Fitting a nanobody to a mixed surface on a Bacillales acyl-CoA thioesterase

A surface that mixes nonpolar side chains with charged ones poses an awkward problem, because a binder must cover the hydrocarbon while leaving the charges with either a partner or water. This site on an acyl-CoA thioesterase from Bacillales is such a surface, built from strands and loops, and the binder is a nanobody. All structures and outcomes here are a model's predictions of the interface, and none is a laboratory measurement.

Target sequence: MAYSETTIEVRYAETDQMGVVYHANYLAWLEIGRKNFMDDLHLSYYEMEQEGYFMPVLDVSLHYVSPLRYGQNAVVRTWLKGYDGIRTIYGYEVRIEKTGHIALIGETKHACVRKDNFKPVAMRRVLKKWDNKYQELIKAGSEG

Starting nanobody: EVQLVESGGGLVQAGGSLRLSCVASGITSLGLIMAWYRQPPGNERDWVATILGGRTGYADSVKGRFTVSRDNAKNTLYLQMNSLEPEDTATYYCWDADLEIWGQGTLVTVSS

Computed backbone of the complex, before any changes:
């Protein structure tokens, strides 16, 4: 299964009073991972928006396994978990770089809308470049 | 079980008004993107309106006449339909983008 990895240095400002990364800051890391995943596929949100579409996040699910702390690096692994031509689901795994322990398992769900009126649209109909690539990834993942 | 149930349809004279409701059950909240569609007799389902958080969008054929809104405390999506025309005759469906589910529909008949 194709995935992208992004290494993030934990910043002091991202930690909370308990000495661990504040739970909401993981969402920004997942976004970075998602962007890099698309970059690796030669896809971009900028191009999508120039074609007249937005890709809002409908749902986020996070499971916190182990804390990350200042002084550590996080590795964000991102992949396409699900795609049916209408909804896109990304999977995420955040690991502590040095130990390899899982810090977080996550999922985000997305749909596509027109920018001008928010009409829901199927990516398979309006964004052929994305559809072709994501269909390939899902078929490769289901074989494995 | 998660369900969407539309209501408020009926027979109305041209120029009249109706308010449709779509009540969600089995979930704690409506999805970020909710939409109304309609299926005229013998035709395909057409998009009518979307609510995305606090923003709304409308098909050209209904702009200025229809208003979509939501009440999150009641898990209810509304469609206010004013200045109804015979061409608005259809079964109206609500749709939740996150769950990808449809309601059973409510029939609106606009007589000339």
């Amino acid at each position: 299964m194709a995935y992208s990895e992004t290494t993030i240095e934990v910043r002091y400002a991202e930690t909370d009073q308990m000495g661990v990364v504040y739970h909401a800051n993981y969402l920004a890391w997942l976004e970075i991972g998602r962007k890099n995943f698309m970059d690796d596929l030669h896809l971009s949100y900028y191009e999508m928006e120039q074609e007249g579409y937005f890709m809002p996040v409908l749902d986020v699910s996070l499971h916190y396994v182990s804390p990350l702390r200042y002084g550590q690096n996080a590795v964000v692994r991102t992949w396409l978990k699900g795609y049916d031509g209408i909804r896109t689901i990304y999977g995420y795994e955040v690991r502590i770089e040095k130990t390899g322990h899982i810090a977080l398992i996550g999922e985000t769900k997305h749909a596509c809308v027109r920018k001008d009126n928010f009409k829901p649209v199927a990516m398979r109909r309006v964004l052929k470049k994305w559809d072709n690539k994501y269909q390939e990834l899902i078929k490769a993942g289901s074989e494995g | 079980e998660v369900q969407l149930v539309e209501s408020g349809g009926g027979l109305v004279q041209a120029g009249g008004s109706l308010r449709l409701s779509c009540v969600a059950s089995g979930i704690t909240s409506l999805g970020l993107i909710m939409a109304w569609y309609r299926q005229p007799p013998g035709n395909e389902r057409d998009w009518v309106a979307t609510i995305l958080g606090g923003r709304t969008g409308y098909a050209d054929s209904v702009k200025g006449r229809f208003t979509v809104s939501r009440d999150n405390a009641k898990n209810t999506l509304y469609l206010q339909m004013n200045s109804l025309e015979p061409e608005d005759t259809a079964t109206y469906y609500c749709w939740d983008a996150d769950l990808e589910i449809w309601g059973q529909g409510t029939l609106v008949t606009v007589s000339s």

Numbering runs sequentially along each chain and follows no antibody scheme. At the start, the nanobody's CDR2 residues T50, L52 and R55 gather around target F118, while framework W47 lies against target N117, K119 and P120. CDR1 meets target L58, and CDR3 reaches target I86, R87 and P120. Each mutant is made from the best design so far and compared with it.

The first mutant is G57H, at a CDR2 glycine that grazes target N117 and F118. It ranks far worse and is set aside. The model cannot place it reliably on the target, so no contacts explain the result. The position may lack room for a side chain, or the backbone may need glycine's flexibility.

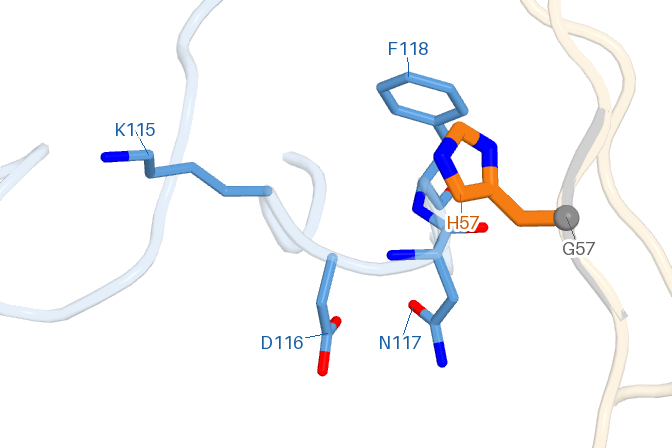
G57H laid onto the earlier pose near target K115, D116, N117 and F118, with the old side chain gray, the new one orange and target residues blue. Each close-up shows one of several predicted models, with close polar atoms joined by dashes; some don't hold up in repeat predictions, and the text doesn't count them.

L52M and D98Y come together. Binder L52 rests on target F118, while D98, in CDR3, sits near the like charge of target D59 and makes a backbone hydrogen bond to target R87. The ranking hardly moves, and neither mutation is kept. The methionine touches target P56 and F118, and the tyrosine lies against target D59 and K109 without the hydrogen bond. Gains and losses may cancel.

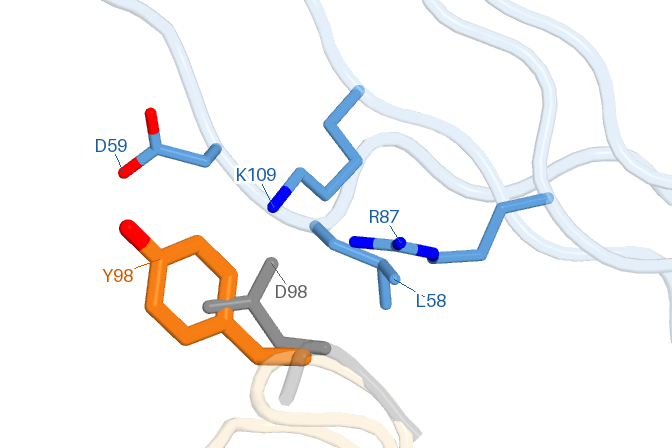
D98Y with target L58, D59, R87 and K109.

I33L alters a CDR1 side chain that leans on target L58. The mutation is computed to be favorable and is carried forward. The leucine keeps that contact and adds target V113, while binder L52 now reaches target P56. Moving the branch point away from the backbone probably fits the same nonpolar volume more closely to this patch.

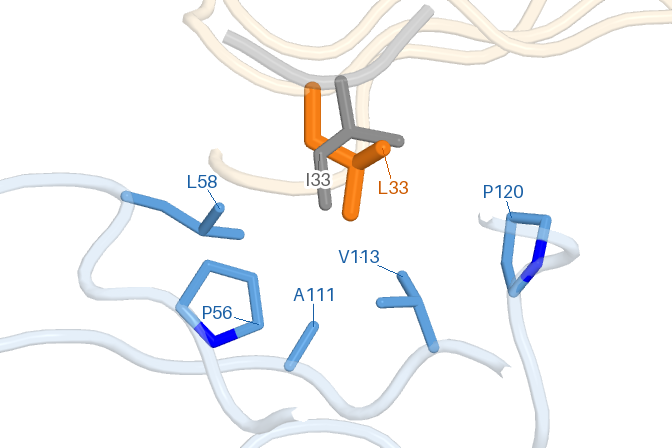
I33L with target P56, L58, A111, V113 and P120.

In CDR3, A97Q replaces an alanine in only faint contact with target L58 and R87. The mutant comes out about level, so alanine stays. Glutamine meets target L58 and A111, and binder D98 is no longer close to target D59. However, binder L33 loses target V113 and binder W95 loses target P120, which suggests an even trade.

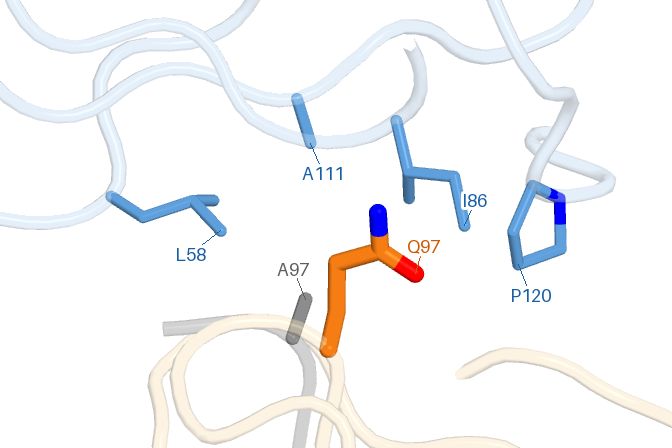
A97Q with target L58, I86, A111 and P120.

The next mutant pairs R55N with G57L. The arginine lies against target F118, and the glycine skims target N117 and F118. This is a far poorer predicted binder and is discarded. No dependable pose emerges. Lost arginine packing, a side chain in place of glycine, or both could be responsible.

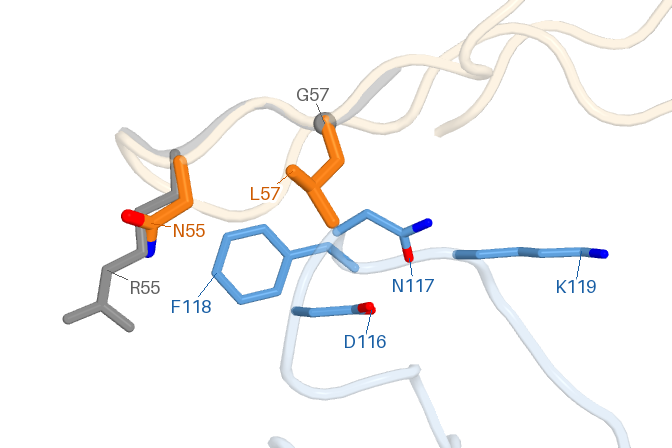
G57L and R55N laid onto the earlier pose near target D116, N117, F118 and K119.

A35G and Y58D change a CDR1 alanine that brushes target P120 and a CDR2 tyrosine that brushes target N117. The pair falls far behind in the prediction and is dropped. The glycine has no consistent target contact and the aspartate still just reaches N117, so the contacts explain little. The original side chains may support the nanobody's own structure.

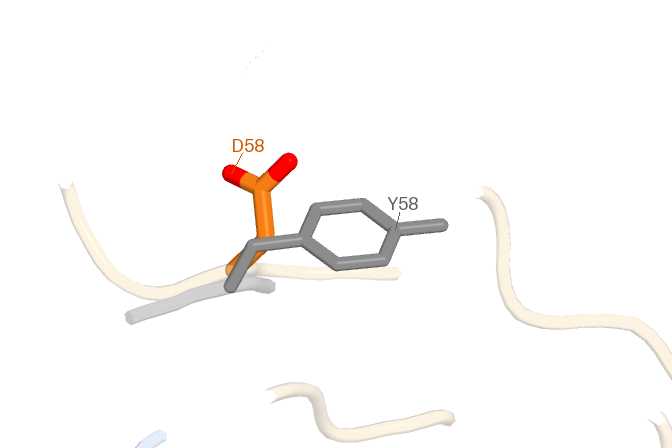
Binder mutation Y58D, with no target residue near enough to draw.

T50L replaces a threonine that both touches target F118 and hydrogen bonds to its backbone. The mutation is computed to be strongly unfavorable, and threonine is retained. The model finds no convincing placement for the mutant. Leucine is larger and has no hydroxyl, so it plausibly crowds the target loop while depriving its backbone of a polar partner.

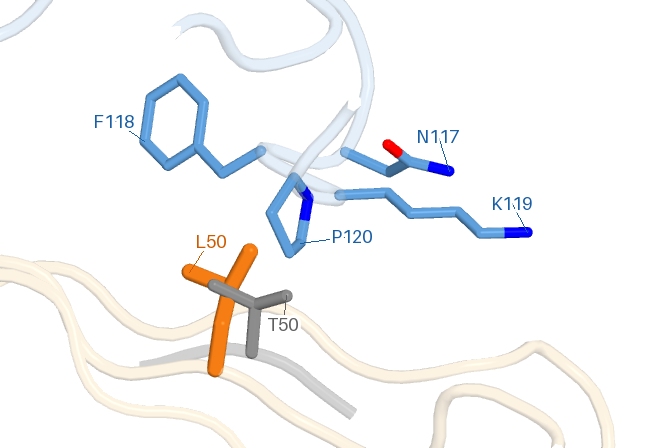
T50L with target N117, F118, K119 and P120.

E100W acts on a CDR3 glutamate that lies against target R87, close to the negative charge of target D84. It ranks about the same and is not adopted. Tryptophan covers target I86 and R87 and removes the like charge, but binder D98 loses its backbone hydrogen bond to R87, which may offset any benefit.

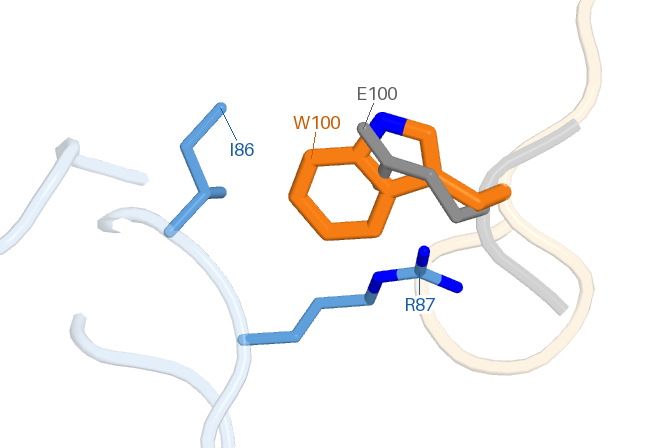
E100W with target I86 and R87.

A97L and D98W alter neighbors in CDR3. The alanine scarcely meets target L58 and R87, and the aspartate sits near target D59 with its backbone bonded to R87. The mutant comes out ahead in the prediction, and both mutations join I33L. The leucine touches target A111, while the tryptophan spreads over target L58, R87, I89 and K109 and preserves the backbone bond. Binder L33 gives up target V113, and binder L52 gives up target F118. Arginine and lysine have long hydrocarbon stems that can support an aromatic ring, so added nonpolar burial and relief of charge repulsion are likely reasons, although neither mutation can be credited alone.

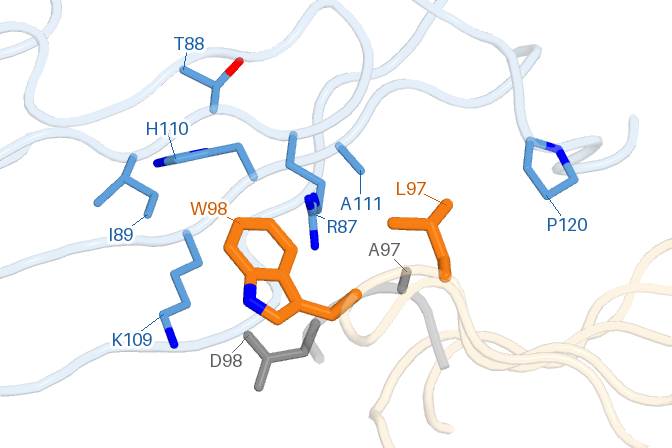
D98W and A97L with target R87, T88, I89, K109, H110, A111 and P120.

E100Q changes the glutamate near target D84, which in the current design both touches target R87 and forms a salt bridge with it. The mutant is a better predicted binder and becomes the best design so far. Glutamine forfeits the salt bridge and rests on target I86 and R87. A neutral side chain of similar size may relieve repulsion from D84 without disturbing the loop. Tryptophan also removed the charge, in an earlier design, but there a backbone bond was lost.

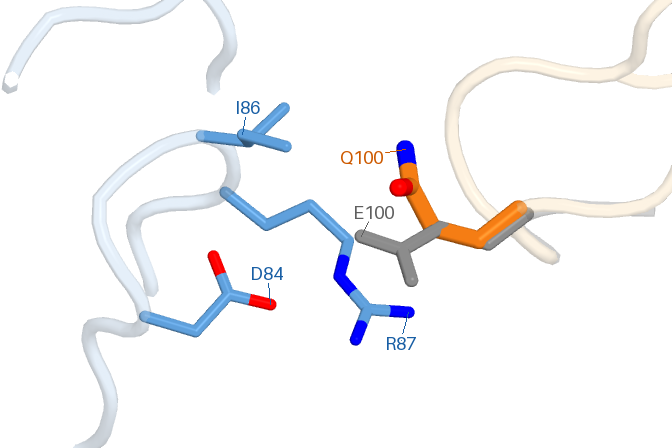
E100Q with target D84, I86 and R87.

L33F is combined with W98D. The leucine contacts target L58, and the tryptophan spans target L58, R87, I89 and K109. The combination ranks far worse and is rejected. Yet the new contacts look attractive: phenylalanine reaches target L58, A111, V113 and P120, aspartate keeps the backbone bond and forms salt bridges with target R87 and K109, and binder Q100 hydrogen bonds to target D84. Salt bridges carry a cost in lost hydration and may be a poor exchange for the tryptophan's packing, but the bulk of phenylalanine could also be at fault.

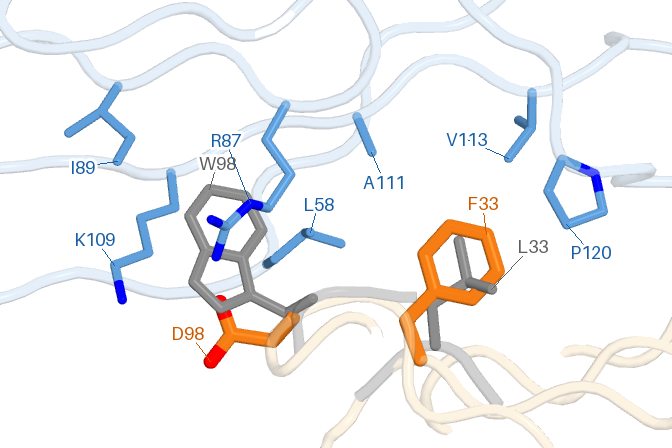
W98D and L33F with target L58, R87, I89, K109, A111, V113 and P120.

G57E puts an acid in place of the glycine lying lightly against target N117 and F118. The change is computed to be highly unfavorable and is not kept. Glutamate packs against both residues, and binder L52 regains F118, so the contacts do not account for the loss. As with histidine, the cost may lie in giving up glycine.

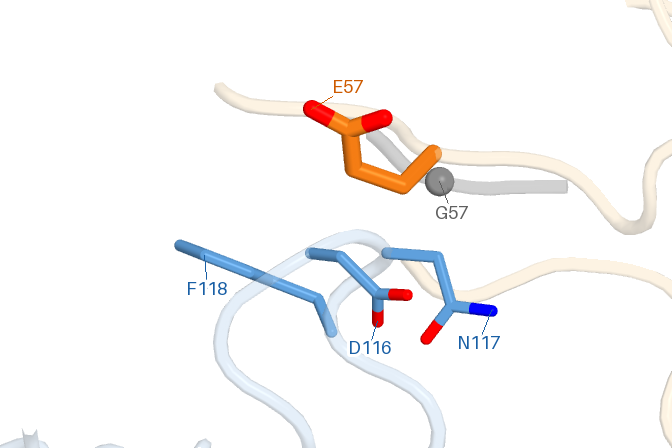
G57E with target D116, N117 and F118.

Another mutant carries T50Y and W98H, replacing the threonine bonded to the backbone of target F118 and the tryptophan lying across target L58, R87, I89 and K109. It comes out far behind, and both mutations are abandoned. Its pose is too uncertain to read. Tyrosine probably cannot put its hydroxyl where threonine does, and histidine offers less nonpolar surface than tryptophan, but these effects cannot be separated.

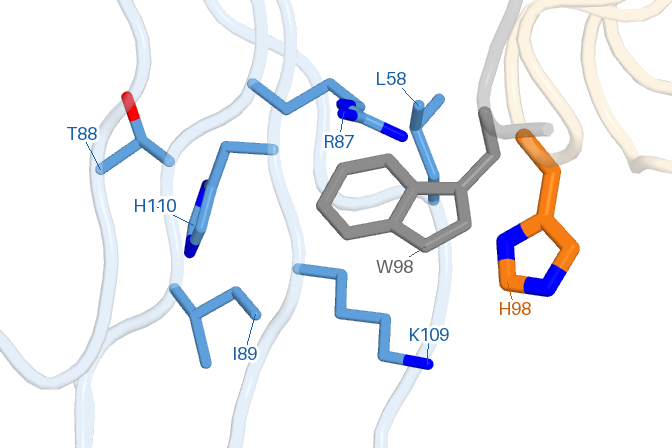
W98H laid onto the earlier pose near target L58, R87, T88, I89, K109 and H110.

L32F enlarges a CDR1 leucine that sits against target L58. The prediction is essentially unchanged, so leucine remains. Phenylalanine meets the same partner, while binder L52 recovers target F118 and binder Q100 loses target I86. The ring appears to be tolerated without finding anything new to cover.

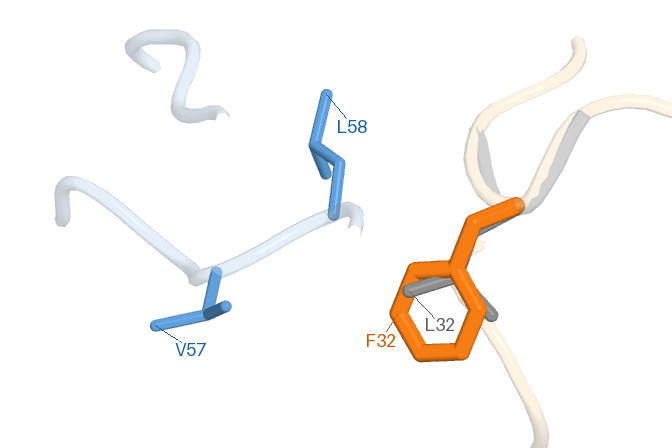
L32F with target V57 and L58.

G57A adds a methyl group to the glycine at the edge of target N117 and F118. The mutant is a much poorer predicted binder, and glycine stays. Alanine touches N117, binder L52 regains F118 and binder L97 reaches target P120, none of which explains the drop. That so small a group costs so much suggests a backbone conformation or close approach available only to glycine.

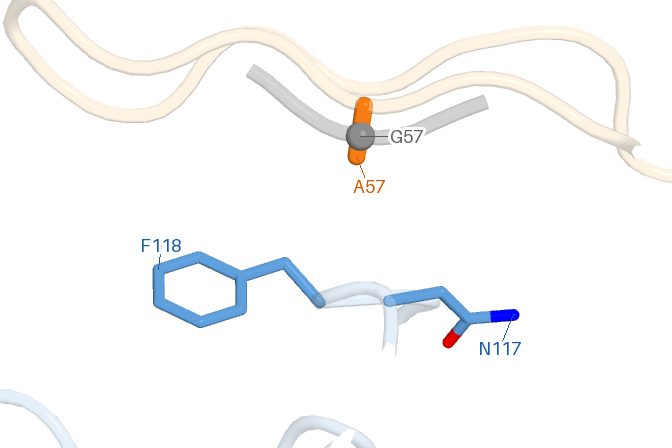
G57A with target N117 and F118.

The best design overall carries I33L, A97L, D98W and E100Q. It ranks far better than the starting nanobody, and its interface is predicted with confidence.

Final sequence: EVQLVESGGGLVQAGGSLRLSCVASGITSLGLLMAWYRQPPGNERDWVATILGGRTGYADSVKGRFTVSRDNAKNTLYLQMNSLEPEDTATYYCWDLWLQIWGQGTLVTVSS

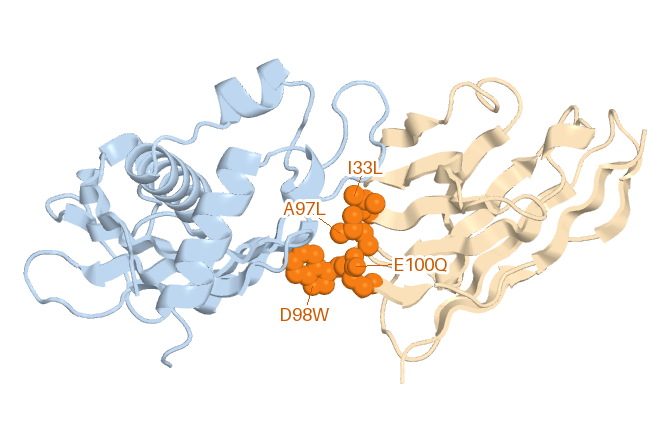
The whole final complex, with the target pale blue, the binder pale orange and the side chains that differ from the start as orange spheres.

The predictions favor a binder that holds the target loop from N117 to P120 with the residues it began with. Binder W47 lies along that loop, W95 meets target P120, R55 leans on target F118, and the small hydroxyl-bearing T50 bonds to the F118 backbone. Every mutant that replaces binder T50 or G57 ranks far worse, so bulk at 50 and any side chain at 57 are best avoided, as is the combination of A35G and Y58D.

Across the rest of the site, the predictions favor nonpolar coverage and neutral side chains. Leucines at binder positions 32 and 33 meet target L58, with L52 on target P56 and L97 on target A111. Alongside that leucine at 97, the preferred residue at 98 is tryptophan, which covers target L58, R87, I89 and K109 while keeping its backbone bond to R87. Glutamine at binder position 100 suits target I86 and R87. Acids at 98 and 100 appear in poorer designs even when they form salt bridges, and added contacts alone do not make a better predicted binder.